The target is holo-[acyl-carrier-protein] synthase: MAIVGLGTDIAEIERVEKALARSGVAFAERILSVQEMETFVSLKQQGRFLAKRFAAKEAASKALGTGIAHGVSFQDFTIKNDDNGKPYLQLAGRAAELAHQMGVCHTHLSLSDERHYAVATVIFES

The starting design is a 63-residue helical minibinder: QSPIEIALEAALERLRRIVDKLGPQYNYIYIYFQEQRRRARPEEFEDLLDFIFFFIDRYAALQ

Computed backbone of the complex, before any changes:
Amino acid sequence: MAIVGLGTDIAEIERVEKALARSGVAFAERILSVQEMETFVSLKQQGRFLAKRFAAKEAASKALGTGIAHGVSFQDFTIKNDDNGKPYLQLAGRAAELAHQMGVCHTHLSLSDERHYAVATVIFES
Amino acid sequence: QSPIEIALEAALERLRRIVDKLGPQYNYIYIYFQEQRRRARPEEFEDLLDFIFFFIDRYAALQ
Repeated sequence: MAIVGLGTDIAEIERVEKALARSGVAFAERILSVQEMETFVSLKQQGRFLAKRFAAKEAASKALGTGIAHGVSFQDFTIKNDDNGKPYLQLAGRAAELAHQMGVCHTHLSLSDERHYAVATVIFES
Repeated sequence: QSPIEIALEAALERLRRIVDKLGPQYNYIYIYFQEQRRRARPEEFEDLLDFIFFFIDRYAALQ
């Protein structure tokens, strides 16, 4: 077993909130999967949620070694919560294909936020 | 060529210059938006432009 990918990203919450206010749901749809949009629409702190998801998906794409490029899209990633509220990452599409090619068997995701920033760390493990 | 198409071309060029100055590890951002522009239908142009500006704003702050 080895670490085969690592990524981190930090998102400024106010920048995300401003973009959401300017562009509305279309901005969120660029970042969120369909499943995540279902949760997003009912939240009070939509901008904070979106900032955490943006940071998580940037971190995950860095862990793949590609960034969001070469067929990897934001919608390839879905962040869910287990029964204890712990976030975890699901991969689909091109992101899943690349993870499989890298030998990824386990994904690890950690999210943290403060007043102004959200940070995410992703580890891919074989 | 419509005004929104001109704005999209200008935004992509500005993004390219920003990522070029940041270094090769950021090139994926420009690659992503070139593909998004190529695939976009006209009704998506305004939203795409806004998404490009979000990235410009984020990465211009690092220069």

The site has a hydrophobic middle, formed by the target's F27, I31, F54 and F74. Around it lie R15, R30 and E58 on helices, D9 and I10 on a strand, and a loop running from T66 to S73. The binder lays its third helix across the middle and its second helix along the loop. Every structure and binding effect described here is computed, and none is measured. Each design is compared with the parent sequence, meaning the best one up to that point.

The first design changes Y to T at position 28, in the binder's second helix. The tyrosine hydrogen-bonds to the target's E58 and rests against G67 and I68 in the loop. The T28 variant is predicted to bind about equally well. Threonine keeps only the G67 contact, while the binder's Y32 picks up the target's S73. Apparently the tyrosine's hydrogen bond is dispensable.

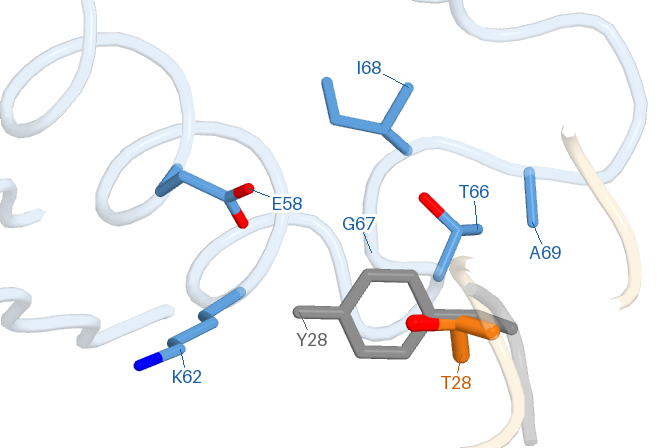
Y to T at position 28 near the target's E58, G67 and I68, with the old side chain in gray, the new one in orange and target residues in blue. Each close-up shows one of several predicted models, with close polar atoms joined by dashes; the description keeps to bonds found in a majority of the models.

The next design puts a larger ring in the same place, Y to W at position 28. Following this edit, the binder is expected to bind about as strongly as before. Tryptophan lies against the target's E58, G67 and I68, and the binder's Y59 now hydrogen-bonds to E58, but binder I31 loses target H70 and binder Q36 loses target R30. The gains and losses may simply cancel.

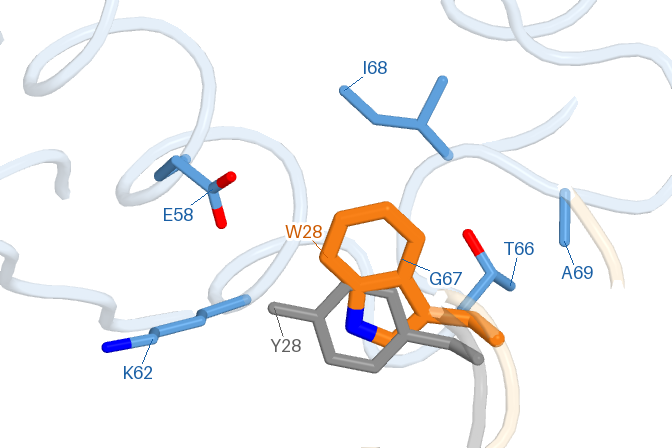
Y to W at position 28, beside the target's E58, G67 and I68.

Four edits then come together in the third helix: E to L at position 44, F to M at 51, D to S at 57 and R to E at 58. Binder E44 grazes the target's R30, and F51 sits among the target's F27, R30, I31 and F74. Binder D57 pairs with target R15, while R58 pairs with D9, hydrogen-bonds to the I10 backbone and leans on the target's R15 and F54. What this set does is sharply reduce predicted binding. The binder can no longer be placed reliably. Losing a central ring and the salt bridges together is a plausible cause, but no one edit can be blamed.

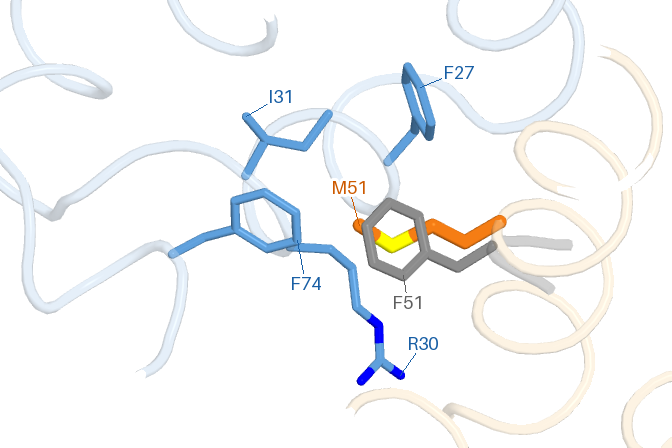
F to M at position 51, with the target's F27, R30, I31 and F74.

Next comes F to L at position 51 alone, replacing the ring that sits among the target's F27, R30, I31 and F74. Swapping in leucine leaves a much weaker binder in the prediction. It reaches F27 and R30 but misses I31 and F74, and a new hydrogen bond from binder E35 to the target's H70 backbone does not compensate. Leucine is hydrophobic too, so the pocket seems to need the ring's size and shape.

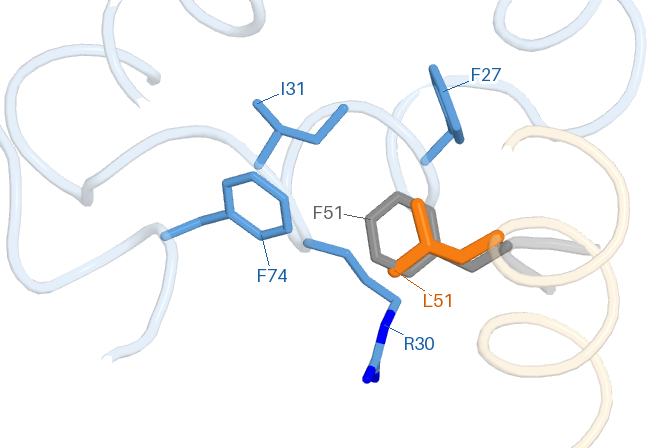
F to L at position 51, among the target's F27, R30, I31 and F74.

One helical turn along is the edit F to M at position 54. This binder phenylalanine touches the target's R15, V16, A19, F27 and F54. The M54 variant is predicted to bind far worse. Methionine keeps most of those neighbors but loses A19. Elsewhere, binder D47 pairs with target R30, and binder R58 comes close to the target's similarly charged K62. A flexible chain probably fills this space less well than a flat, rigid ring.

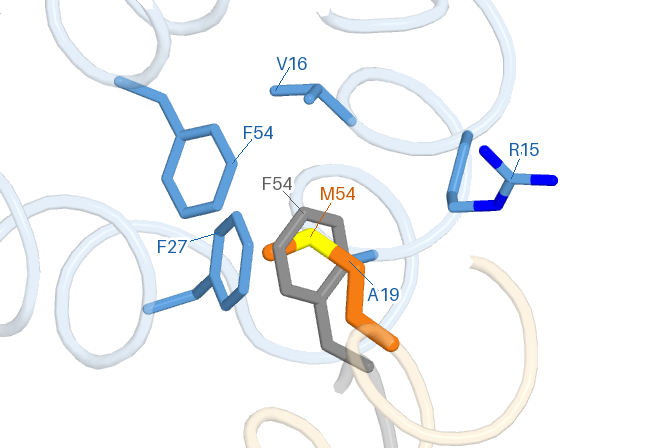
F to M at position 54 of the binder, with the target's R15, V16, A19, F27 and F54.

The following design changes D to F at position 47, where the aspartate lies against the target's A26. After this edit, the modelled binding is much weaker. Phenylalanine still touches only A26, and binder R58 loses its contact with target R15. The ring finds no new partner, and its bulk may disturb the seating of the helix.

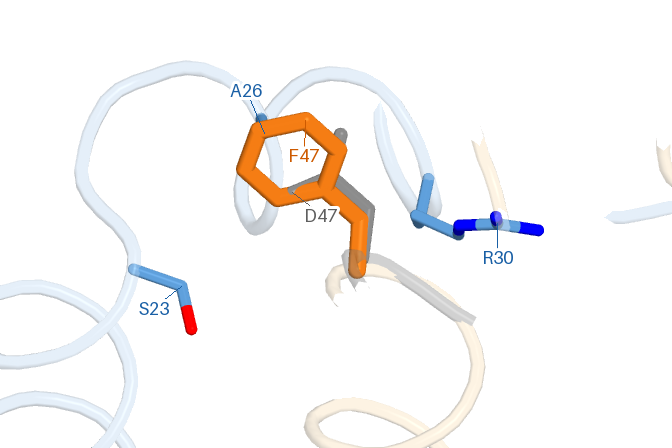
D to F at position 47, near the target's S23, A26 and R30.

The same aspartate beside A26 is then edited differently, D to S at position 47. What this does, basically, is boost predicted binding. Serine gives up A26 and hydrogen-bonds to the target's R30, which suggests that a small polar side chain suits this edge of the site. This design becomes the parent sequence.

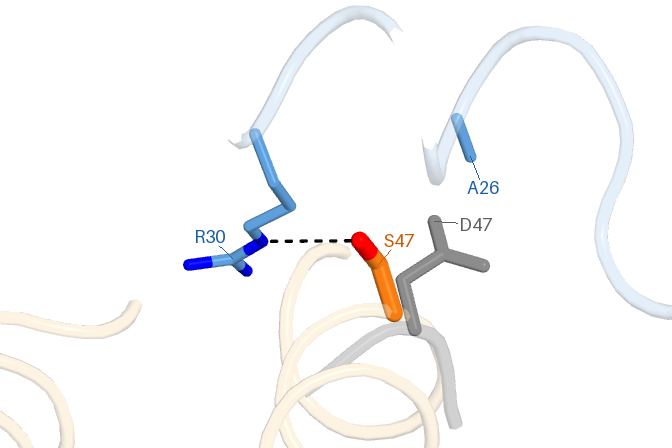
D to S at position 47, with the target's A26 and R30.

Back in the second helix, the edit is E to L at position 35. In the parent sequence, the glutamate hydrogen-bonds to the backbone of the target's H70. Leucine here is expected to make a weaker binder. It cannot form that bond and only brushes G71, so a polar interaction seems to have been traded for very little packing.

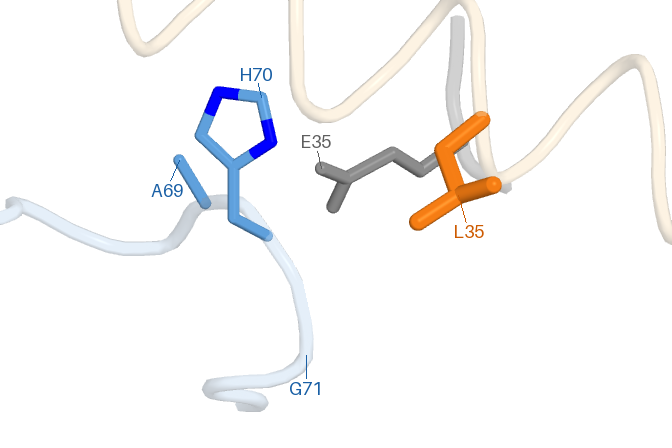
E to L at position 35, next to the target's A69, H70 and G71.

Another design changes Y to S at position 28, removing the ring that touches the target's E58, G67 and I68. The S28 variant is predicted to bind better. Serine touches only G67, binder Y32 gains target S73, and binder R58 forms a salt bridge with target E58. A very small residue may let the neighboring side chains settle more favorably, although threonine made similar local contacts without a gain, so the explanation is incomplete. S28 joins S47 in the parent sequence.

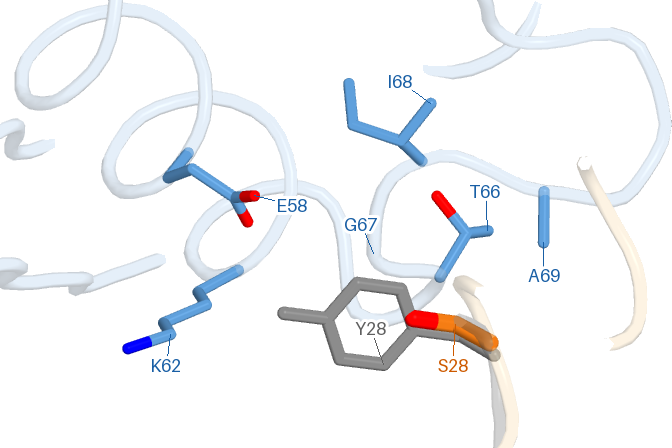
Y to S at position 28, beside the target's E58, G67 and I68.

The next design combines I to R at position 6 and V to I at 19, in the first helix, with F to L at 45 and F to R at 53, in the third. None of the old residues stays in contact with the target. Following these edits, the binder is computed to bind more strongly. The new residues are also off the interface, though binder I29 gains a contact with target F74. The effect may come through the binder's own fold or surface, but the contacts do not settle that or single out an edit. All four are carried into the parent sequence.

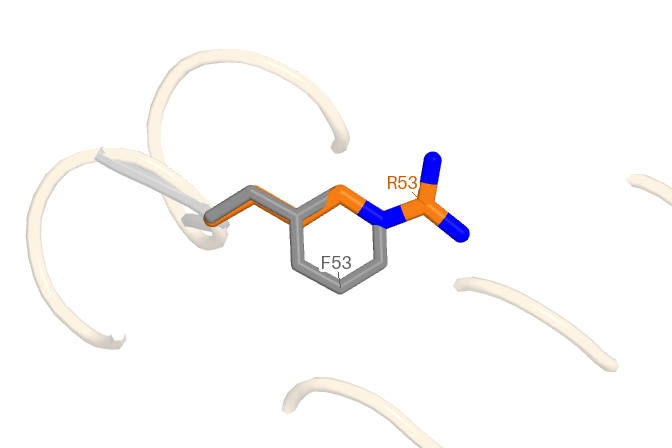
F to R at position 53, with no target residue close enough to be drawn.

Then comes a charge reversal, R to E at position 58. The binder's arginine forms salt bridges with the target's D9 and E58, hydrogen-bonds to the I10 backbone and leans on the target's R15 and F54. The effect is to reduce predicted binding. The new glutamate pairs with R15, while binder D57 loses its own bridge to that residue. Most likely it just takes over a neighbor's partner, leaving the target's acidic residues without theirs.

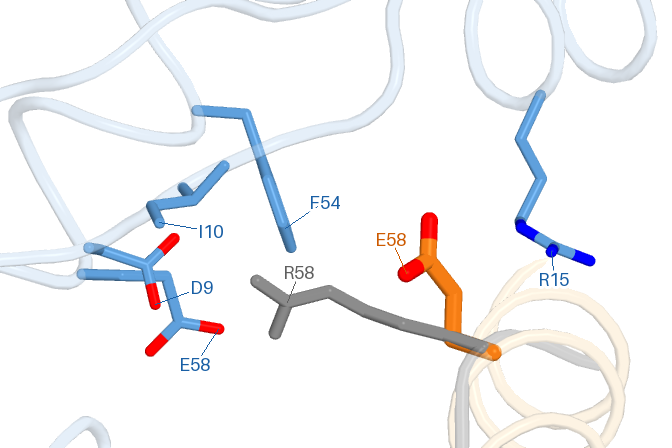
R to E at position 58 of the binder, with the target's D9, I10, R15, F54 and E58.

Another design makes the edits S to Y at position 28, I to V at 29, I to E at 31 and S to E at 47. In the parent sequence, these residues touch the target's G67, its I68 and F74, its A69 and H70, and its R30, respectively. Together the swaps leave a far weaker binder in the prediction. Y28 recovers its original contacts and E47 pairs with R30, but V29 falls out of contact and E31 only skims H70. Binder Y32, E35 and E44 also lose interactions. A looser hold on the loop could explain this, though the edits cannot be separated.

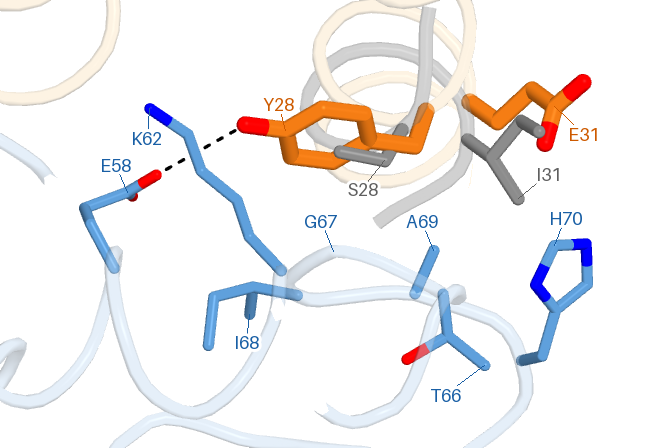
S to Y at position 28 and I to E at position 31, along the target's E58, G67, I68, A69 and H70.

Next is E to I at position 44, where the binder's backbone hydrogen-bonds to the target's R30. The I44 variant is predicted to bind worse. The backbone bond survives, and binder Q36 even gains a hydrogen bond to R30, so the contacts do not explain the drop. Perhaps the negative charge helps near R30, or the branched isoleucine suits the helix less well.

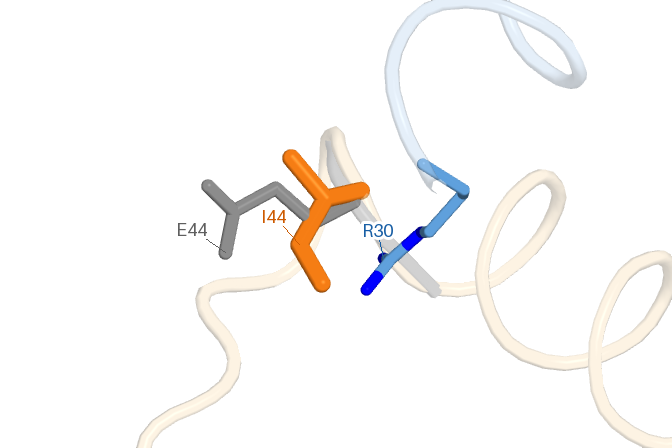
E to I at position 44, beside the target's R30.

The following edit is F to R at position 55, whose ring lies against the target's F54 and F74. With this change, the computed binding is much weaker. Arginine keeps target F54 and forms a salt bridge with target E58, but it loses F74, and binder S28 and I29 come away from the target as well. A salt bridge seems a poor exchange for a ring in this aromatic cluster.

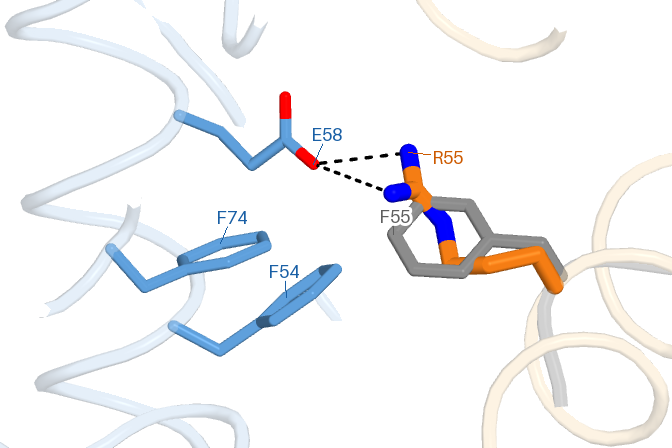
F to R at position 55, with the target's F54, E58 and F74.

Then we have L to A at position 48, where the leucine lies against the target's R30. What this edit does is reduce modelled binding. Alanine hardly reaches R30, and the bridge from binder R58 to target E58 disappears. An arginine's long stem is a useful nonpolar surface, and leucine presumably has the reach to cover it.

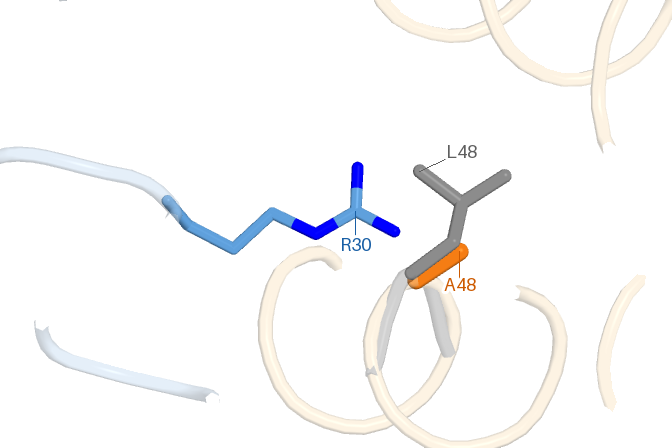
L to A at position 48, next to the target's R30.

Another design changes I to T at position 29, which touches the target's I68 and F74. Threonine is expected to leave about an equally good binder. It holds neither contact, and binder Y32 and R58 lose the target's S73 and E58, respectively. These interactions apparently add little here, a reason not to explain too much by the R58 to E58 bridge alone.

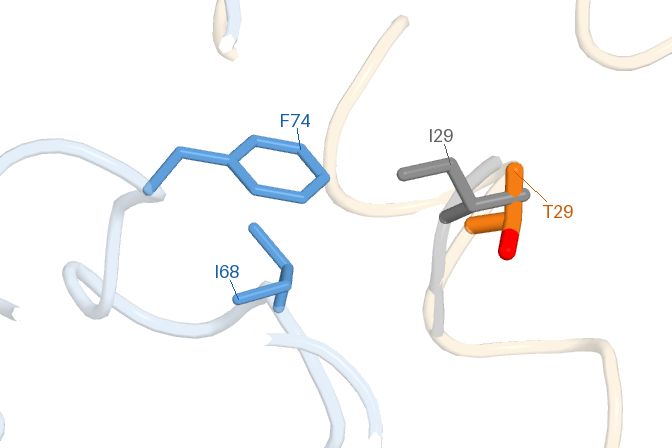
I to T at position 29, near the target's I68 and F74.

Nearby comes N to E at position 27, a second-helix residue with no lasting hold on the target. The E27 variant is predicted to bind about equally well. Glutamate also stays clear of the target, which is probably why the added charge matters so little.

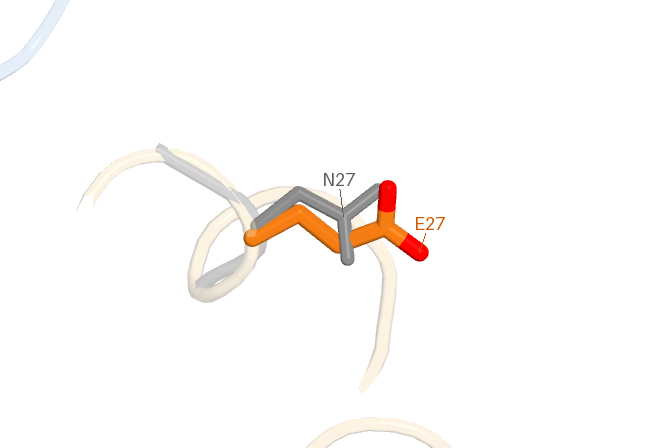
N to E at position 27, with no target residue near enough to be shown.

The next design combines I to V at position 31, Q to I at 36, E to A at 44 and F to L at 51. Binder I31 touches the target's A69 and H70, Q36 grazes R30, the E44 backbone bonds to R30, and F51 fills the pocket of the target's F27, R30, I31 and F74. Following these edits, predicted binding is far weaker, and no dependable bound arrangement emerges. L51 was very costly on its own in an earlier parent sequence, so it is a likely contributor, though the others may add to the loss.

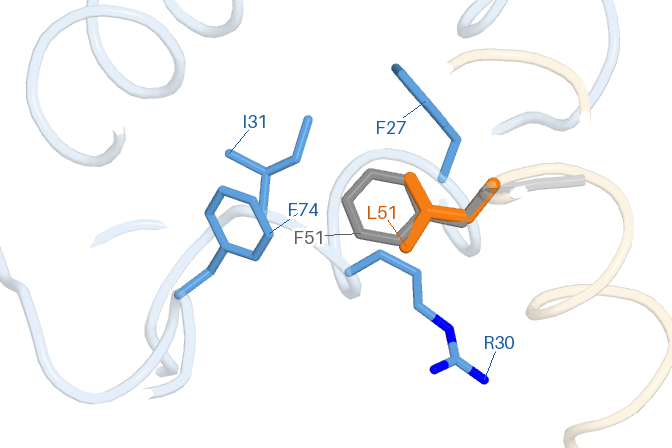
F to L at position 51, with the variant laid onto the parent sequence's pose beside the target's F27, R30, I31 and F74.

A further design changes S to G at position 28, E to A at 44, F to G at 55 and D to E at 57. The old residues engage the target's G67, its R30, its F54 and F74, and its R15, respectively. This combination greatly reduces predicted binding. G55 is out of contact, the other new residues make only glancing contacts, and the salt bridge from position 57 is gone. Binder Y26 now meets target K62 and binder D50 moves from target S23 to R22, suggesting a shifted fit. The missing ring and the helix-loosening glycines are both plausible causes, but neither is tested alone.

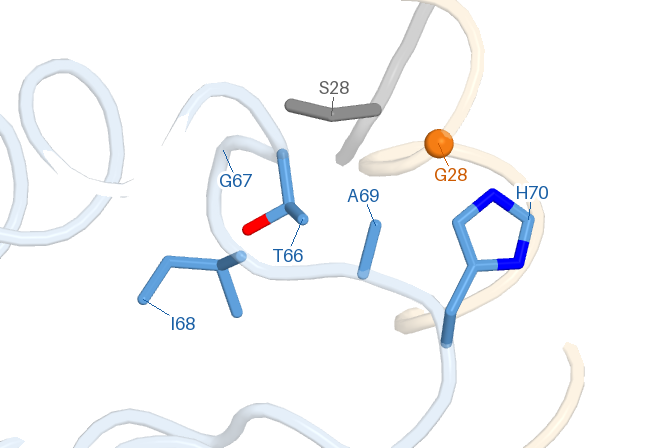
S to G at position 28, beside the target's T66, G67, I68, A69 and H70.

The best design overall carries R6, I19, S28, L45, S47 and R53. It is predicted to bind far better than the starting design, and its modelled interface is a confident one: QSPIERALEAALERLRRIIDKLGPQYNSIYIYFQEQRRRARPEELESLLDFIRFFIDRYAALQ

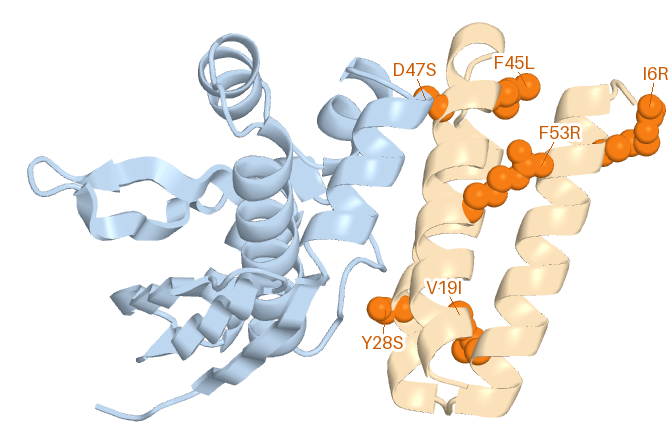
The whole final complex, with the target in pale blue, the binder in pale orange and the side chains that differ from the start as orange spheres.

For this target, the predictions favor a binder anchored by phenylalanines at positions 51, 54 and 55, covering the hydrophobic middle of the site. Beside them, they favor an arginine at 58 facing the target's D9 and I10 backbone, and the best design keeps D57 opposite the target's R15. Around the target's R30, they favor a small hydrogen-bonding serine at 47, leucine's reach at 48 and glutamate over isoleucine at 44. Along the loop, they favor serine at 28 and a side chain at 35 that can bond to the H70 backbone, with binder I31 and Y32 retained as packing. Positions 27 and 29 tolerate the polar edits tried, and residues off the interface can matter as a group. The changes that the predictions disfavor are replacing any of the three anchoring rings, putting a bulky ring at 47, reversing the charge at 58 and making the polar rim at 35 or 44 hydrophobic.